Side-chain replacements in a minibinder against ephrin-A1

The target was the receptor-binding domain of Xenopus laevis ephrin-A1, a ligand of Eph receptors. Its site comprised a short helix and nearby loops, where an exposed tyrosine and methionine lay beside acidic residues.

Target sequence: ERHIVFWNSSNYRFMQEDYTVQVQLNDYLDIVCPYYEEGSVAGHTVERYTLFLVDYEEYETCKPKSKDQVRWECNKPFAPHGPEKFCEKFQKFTPFTLGTEFREGRTYYYISKPIHYHGETCMRLRVHVSGRT

Starting binder, 75 residues: SEQERRDRRARRRVQRAIKRLIRAFESGDRERFERLFREFERLARRIEKTGSPELIARVRWLLNQLERLRAELAQ

Computed backbone of the complex, before any changes:
């Protein structure tokens, strides 16, 4: 199954600090970045984010401990063919990459920091992985 | 500190209120949303008097987001 999260301030679900997506092992999550037509918004209102996969402490404080935890960067809000999209597959092993392993029964945490440093609000997401049922 | 404890209590109240507001929005219950919104405005005014700058900024951001939802319910 495929799940979608629109990562922008217009997604009212981010008003809840416990916003949670329920997924099963081997499901996909698509993160959709902010996207605008050129000239449709003032430059200082354009949303750009660095997204981090973090532990619970970092999630609760909204402060990543290291820049090495960067998972994705939403920084092309005017891309000509639509919004940036990043995909996470919730599998136990990754045969070709750094091997972030996802296990059933666990919750994983994502936070973002605005690339602009004024007026930011913490956006948090929990992803709970269940086994196939 | 006493300020940190006050902020934690206020933040929990804010989150409970937001959950109720979102449930009302998702159910399309405009009358319940309006009542909860007025209650949230009262809570926000109290927080502006005693809250940390960070908590005040969050509450102001939440009010702005709630106004967007309010407008959507009117459509």
């Amino acid at each position: 199954e495929r799940h979608i999260v629109f990562w922008n301030s217009s997604n009212y679900r981010f008003m809840q600090e416990d916003y949670t997506v329920q997924v099963q092992l081997n499901d996909y999550l698509d993160i959709v970045c902010p996207y605008y037509e050129e000239g449709s918004v003032a430059g200082h209102t354009v949303e750009r984010y660095t997204l981090f996969l973090v532990d619970y402490e970092e999630y609760e404080t909204c402060k990543p401990k290291s820049k090495d935890q960067v998972r994705w960067e939403c920084n092309k809000p005017f891309a000509p063919h639509g919004p940036e999209k990043f995909c996470e597959k919730f599998q136990k092993f990754t045969p070709f990459t750094l091997g972030t392993e996802f296990r059933e029964g666990r919750t994983y945490y994502y936070i973002s920091k605005p690339i602009h440093y004024h007026g930011e609000t913490c956006m948090r997401l929990r992803v709970h992985v269940s086994g196939r049922t | 500190s006493e300020q940190e404890r006050r902020d934690r209590r206020a933040r929990r109240r804010v989150q409970r209120a937001i959950k109720r507001l979102i449930r009302a929005f998702e159910s399309g219950d405009r009358e319940r949303f309006e009542r909860l919104f007025r209650e949230f405005e009262r809570l926000a005014r109290r927080i502006e008097k005693t809250g940390s700058p960070e908590l005040i900024a969050r509450v102001r951001w939440l009010l702005n987001q709630l106004e967007r939802l309010r407008a959507e319910l009117a459509q």

All structures and binding effects described here came from computation, and none was measured. The binder faced the site with helices 1 and 3. Each round made one or more replacements in the baseline, the best binder up to that point, and was judged against it.

Round 1. Tyrosine went in place of Gln15, a helix 1 residue that lay against target Glu17 and hydrogen-bonded to its backbone. In summary, the prediction was a setback, and the baseline stood. Tyr15 instead touched and hydrogen-bonded to target Asp18, which lost its salt bridge with binder Lys19. The bulky ring probably gave up more at Glu17 and the salt bridge than its new contacts returned.

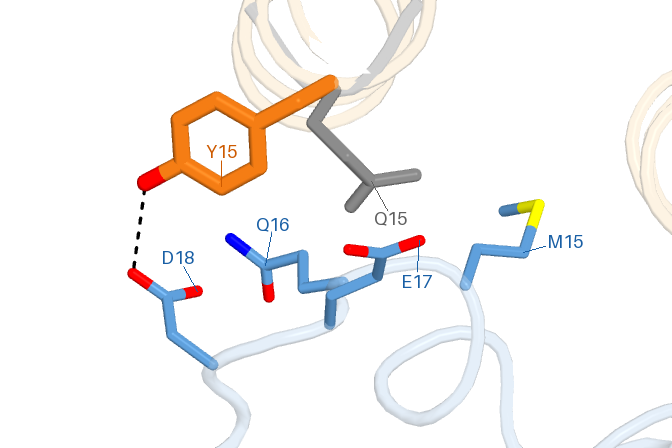
Tyrosine in place of binder Gln15 near target Glu17 and Asp18, with the old side chain gray, the new one orange and target residues blue. The close-ups each come from a single predicted structure, whose polar contacts are dashed; the discussion ignores those that don't recur across predictions.

Round 2. Valine went in place of Leu66, which touched target Met15 from helix 3. The variant was predicted to bind about as well as the baseline and was not kept. Val66 still reached the methionine, suggesting that a smaller hydrophobic side chain was enough here.

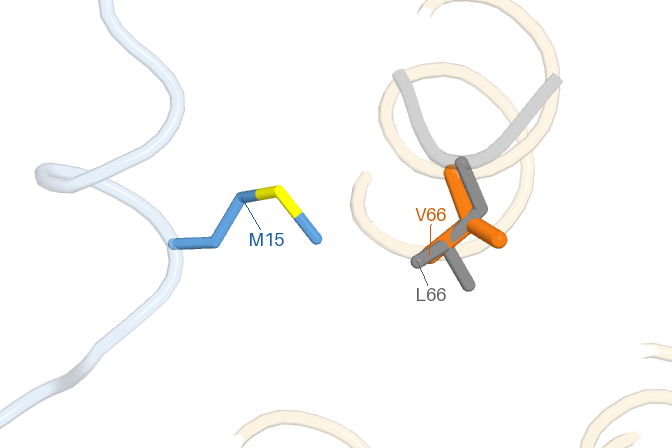
Valine in place of binder Leu66, beside target Met15.

Round 3. Threonine went in place of Leu69, which rested on target Tyr12 and Met15 from helix 3. Predicted binding probably went down, so leucine stayed. Thr69 touched only the tyrosine, while binder Gln65 gained a hydrogen bond to the backbone of target Ser9. A shorter, more polar side chain may have covered the hydrophobic patch less well.

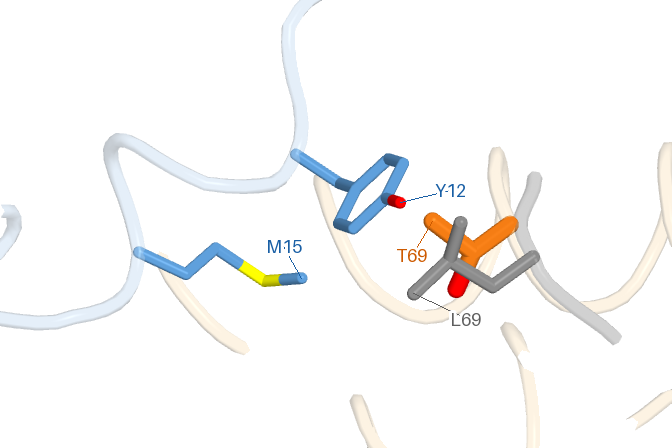
Threonine in place of binder Leu69, with target Tyr12 and Met15.

Round 4. Glutamate went in place of Gln15, tryptophan in place of Phe25 and alanine in place of Trp61. On helix 1, Gln15 had met target Glu17 and Phe25 target Tyr12; on helix 3, Trp61 had covered target Met15 and Thr121. The computed result was a large setback, and the set was dropped. Glu15 kept the backbone hydrogen bond but brought a negative charge next to target Glu17. Trp25 still touched the tyrosine, and Ala61 reached only the threonine. Charge repulsion and a less covered methionine were both plausible causes, though the round could not separate them.

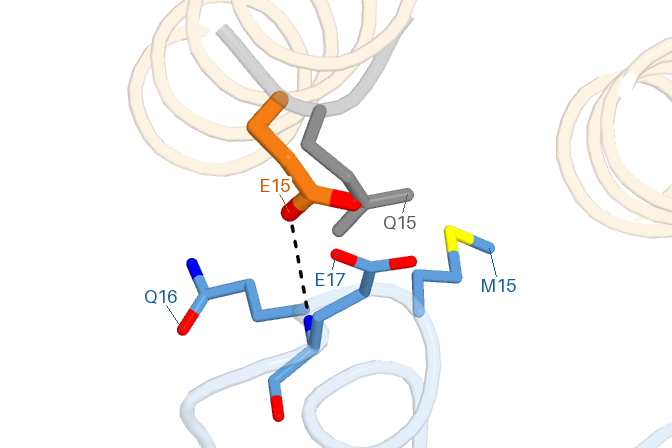
Glutamate in place of binder Gln15, with target Met15, Gln16 and Glu17.

Round 5. Aspartate went in place of Arg11, alanine in place of Gln15 and serine in place of Leu62. Arg11 on helix 1 had formed a salt bridge with target Glu17, which Gln15 also held, and Leu62 on helix 3 had touched target Met15. The variant was expected to bind less avidly than the baseline and was discarded. Asp11 set a like charge near the glutamate, Ala15 made no lasting contact, and Ser62 offered the methionine a polar neighbor. Any of these could have contributed.

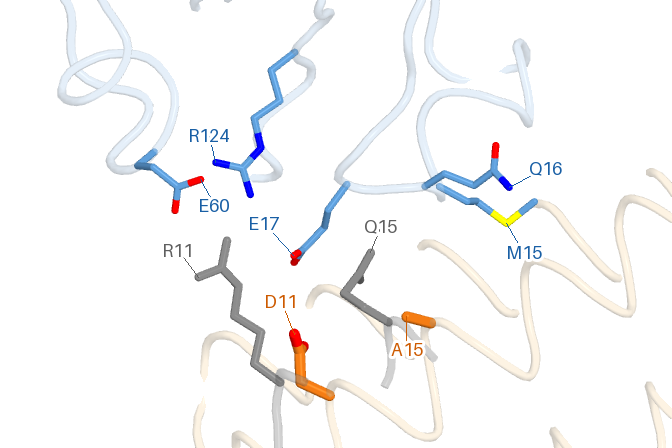
Aspartate in place of binder Arg11 and alanine in place of binder Gln15, with target Met15, Glu17 and Arg124.

Round 6. Valine went in place of Gln65, which lay against target Met15 from helix 3. Predicted binding went up, and the variant became the baseline. Val65 touched both target Tyr12 and Met15, although binder Leu69 lost contact with the latter. Binder Arg58 also settled against target Glu17, and binder Trp61 against target Ser9. A compact nonpolar side chain likely suited the hydrophobic patch better than an amide, which is costly to bury without a hydrogen-bond partner.

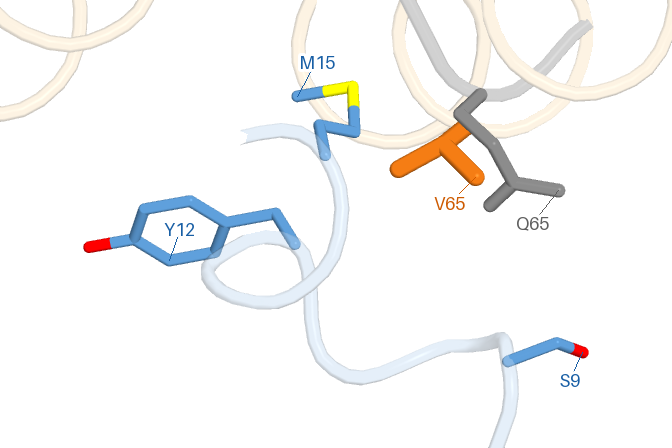
Valine in place of binder Gln65, with target Ser9, Tyr12 and Met15.

Round 7. Arginine went in place of Ala57, a helix 3 residue with no consistent target contact. In sum, the change was predicted to be neutral, and it was not adopted. Arg57 found no stable partner either, which may explain the result. Binder Trp61 lost its contact with target Ser9 at no evident cost.

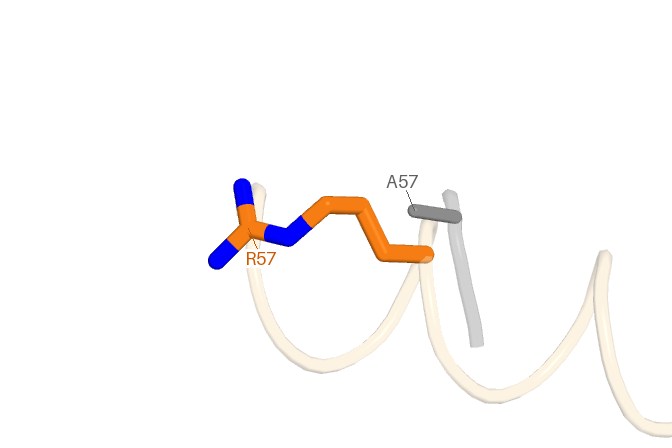
Arginine in place of binder Ala57, with no target residue near enough to be drawn.

Round 8. Serine went in place of Gln15, aspartate in place of Ile18 and histidine in place of Arg58. From helix 1, Gln15 had touched target Glu17 and Ile18 target Met15. From helix 3, Arg58 had made a salt bridge with that glutamate and a hydrogen bond to the methionine's backbone. The variant was predicted to bind far less avidly than the baseline and was dropped. It could not be placed reliably on the target, so its contacts were unknown. A charge beside the methionine and loss of the salt bridge were possible causes, neither tested alone.

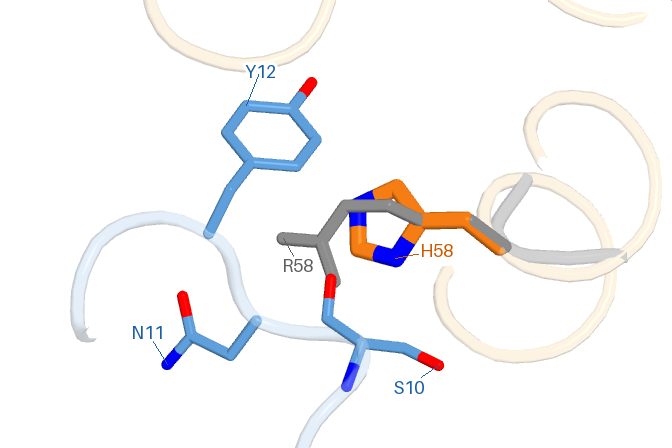
Histidine in place of binder Arg58, with the old binder laid onto the new pose and target Ser10, Asn11 and Tyr12 drawn.

Round 9. Helix 3 received isoleucine in place of Arg58, glycine in place of Leu66 and methionine in place of Leu69. Arg58 had held target Glu17 and the Met15 backbone, Leu66 had touched target Met15, and Leu69 target Tyr12. Predicted binding fell sharply, and the baseline was retained. No trustworthy arrangement of the complex emerged. Isoleucine cannot form a salt bridge, and glycine removes packing surface and tends to destabilize helices, but the share of each replacement remained unknown.

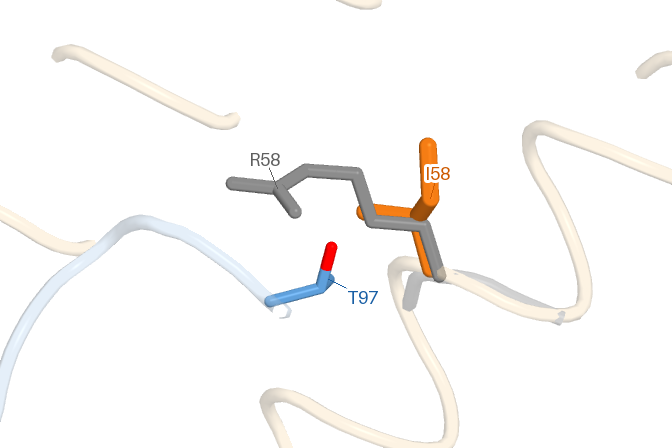
Isoleucine in place of binder Arg58, with the old binder laid onto the new pose and target Thr97 drawn.

Round 10. Valine went in place of Ile18, which touched target Met15 from helix 1. The prediction amounted to a setback, and the baseline was unchanged. Val18 still touched the methionine; binder Gln15 gained a hydrogen bond to target Glu17, and binder Trp61 lost target Ser9. These contacts did not clearly explain the result.

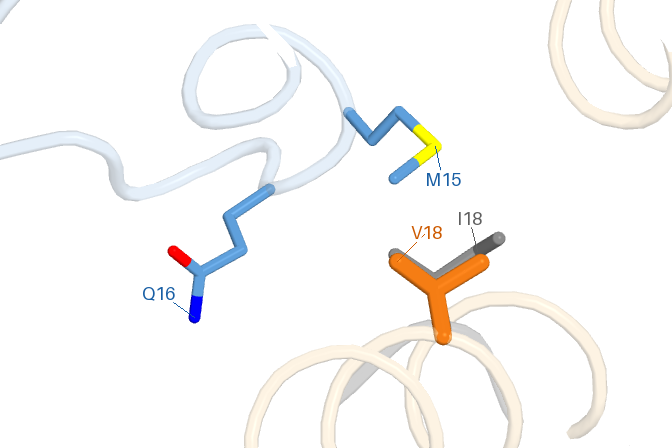
Valine in place of binder Ile18, with target Met15 and Gln16.

Round 11. Serine went in place of Val14 on helix 1, together with valine in place of Ile18 and arginine in place of Ala57. Only Ile18 had made a steady contact, with target Met15. The variant was expected to bind more avidly than the baseline, and all three replacements were carried forward. Ser14 had no regular target partner, Val18 stayed on the methionine, and Arg57 grazed target Thr121, none of which accounted for the gain. Singly, Val18 had been unfavorable and Arg57 neutral, while Ser14 was never tried alone, so either the serine or the combination could have been responsible.

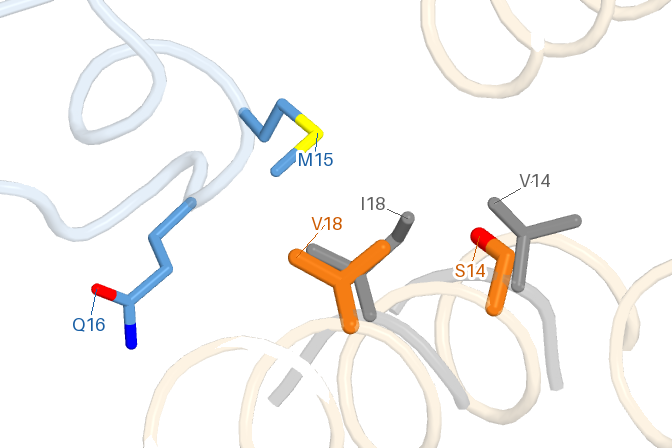
Valine in place of binder Ile18 and serine in place of binder Val14, with target Met15 and Gln16.

Round 12. Threonine went in place of Gln15, which now hydrogen-bonded to the backbones of target Met15 and Glu17 and lay against the latter. Predicted binding dropped steeply, and glutamine stayed. Thr15 only brushed the glutamate, and binder Lys19 lost its salt bridge with target Asp18. Binder Arg11 and Glu26 no longer packed against target Glu17 and Tyr12, respectively. Threonine apparently supplied neither glutamine's hydrogen bonds nor substitute packing, and new hydrogen bonds from binder Arg68 to target Ser10 did not compensate.

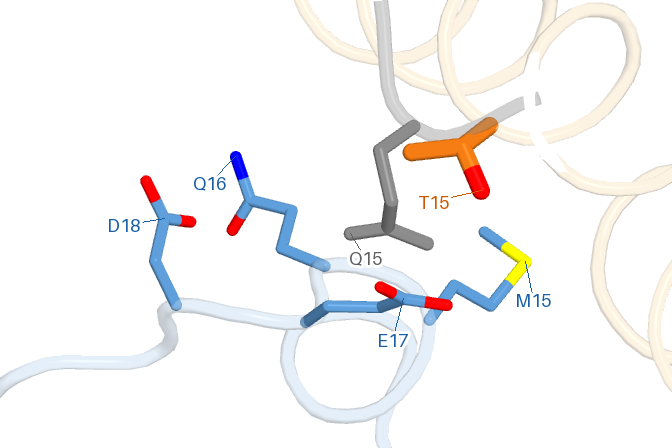
Threonine in place of binder Gln15, with target Met15, Gln16, Glu17 and Asp18.

Round 13. Methionine went in place of Leu62, a helix 3 neighbor of target Met15. The computed verdict was an improvement, making this variant the baseline. Met62 touched the same residue, while binder Arg58 kept its salt bridge with target Glu17 but no longer lay against it. The flexible, unbranched side chain may have fitted the target methionine more closely, although the contacts alone did not show why.

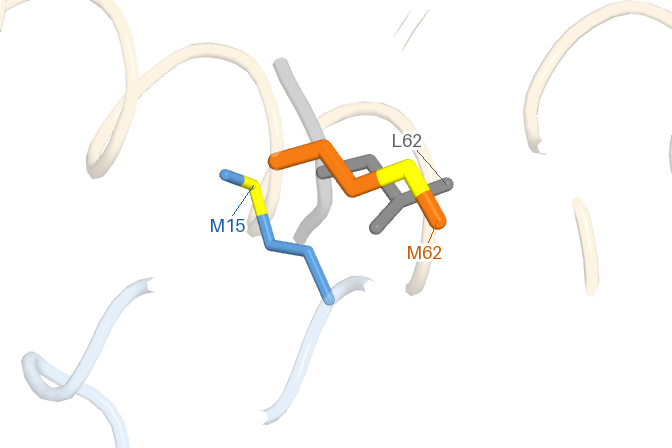
Methionine in place of binder Leu62, beside target Met15.

Round 14. Glutamine went in place of Arg68, which skimmed target Ser10 from helix 3. The variant was predicted to bind about as well as the baseline and was not kept. Gln68 was equally marginal, suggesting that this edge position contributed little. Binder Glu54 gained a hydrogen bond to target Thr121, and binder Arg57 lost a salt bridge it had by then formed with target Glu120.

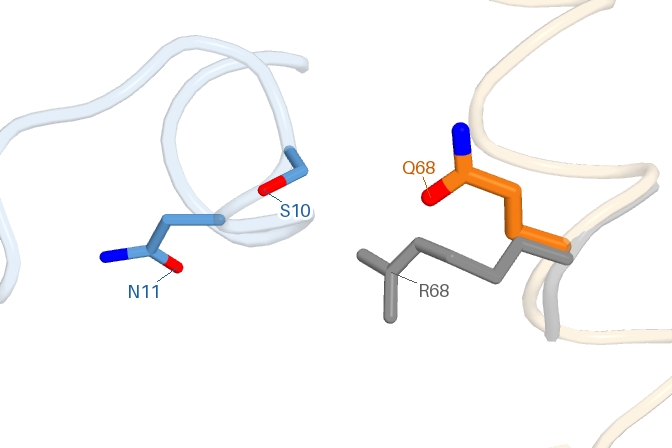
Glutamine in place of binder Arg68, with target Ser10 and Asn11.

Round 15. Valine went in place of Gln15, which still touched target Glu17 and hydrogen-bonded to the backbone there and at target Met15. Predicted binding stayed about level, and the baseline stood. Val15 lost the hydrogen bonds but nestled against target Gln16 and Glu17, and binder Arg57 again lost its salt bridge. Nonpolar packing may have offset the missing bonds. The similarly shaped threonine had not packed this way, though it was tried on an earlier baseline.

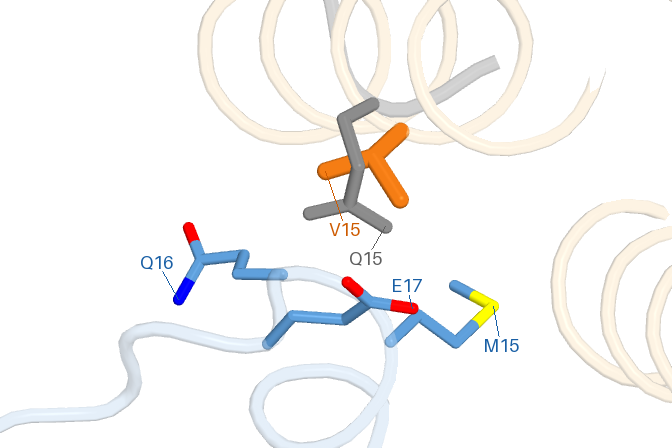
Valine in place of binder Gln15, with target Met15, Gln16 and Glu17.

The best design came from round 13 and was predicted to bind far better than the starting binder. It carried Ser14, Val18, Arg57, Met62 and Val65.

Final sequence: SEQERRDRRARRRSQRAVKRLIRAFESGDRERFERLFREFERLARRIEKTGSPELIRRVRWMLNVLERLRAELAQ

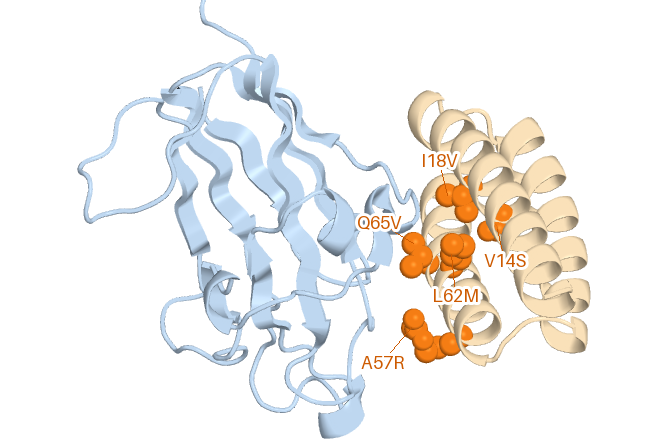
The final complex, with the target pale blue, the binder pale orange and the side chains that differ from the start as orange spheres.

Overall, the predictions favored nonpolar cover for target Met15 and Tyr12. Binder Val18, Ile22, Trp61, Met62, Val65 and Leu66 surrounded the methionine, while binder Ile22, Phe25, Val65 and Leu69 met the tyrosine. Valine at 65 and methionine at 62 were the only gains traced to single replacements. Position 66 tolerated valine, whereas valine at 18 was favored only in the company of Ser14 and Arg57.

Around that patch, the favored design offered complementary charges: binder Arg11 and Arg58 for target Glu17, binder Lys19 for target Asp18, and binder Glu26 for target Arg13. The bridge from binder Arg57 to target Glu120 appeared dispensable. Binder position 15 did best with glutamine bonding to the target backbone or valine packing against the same loop. The predictions argued against tyrosine or threonine there, and probably against threonine at 69. They also disfavored combinations that put acidic side chains near target Glu17 or Met15, removed binder Arg58, or cut the methionine's hydrophobic neighbors down to alanine, serine or glycine.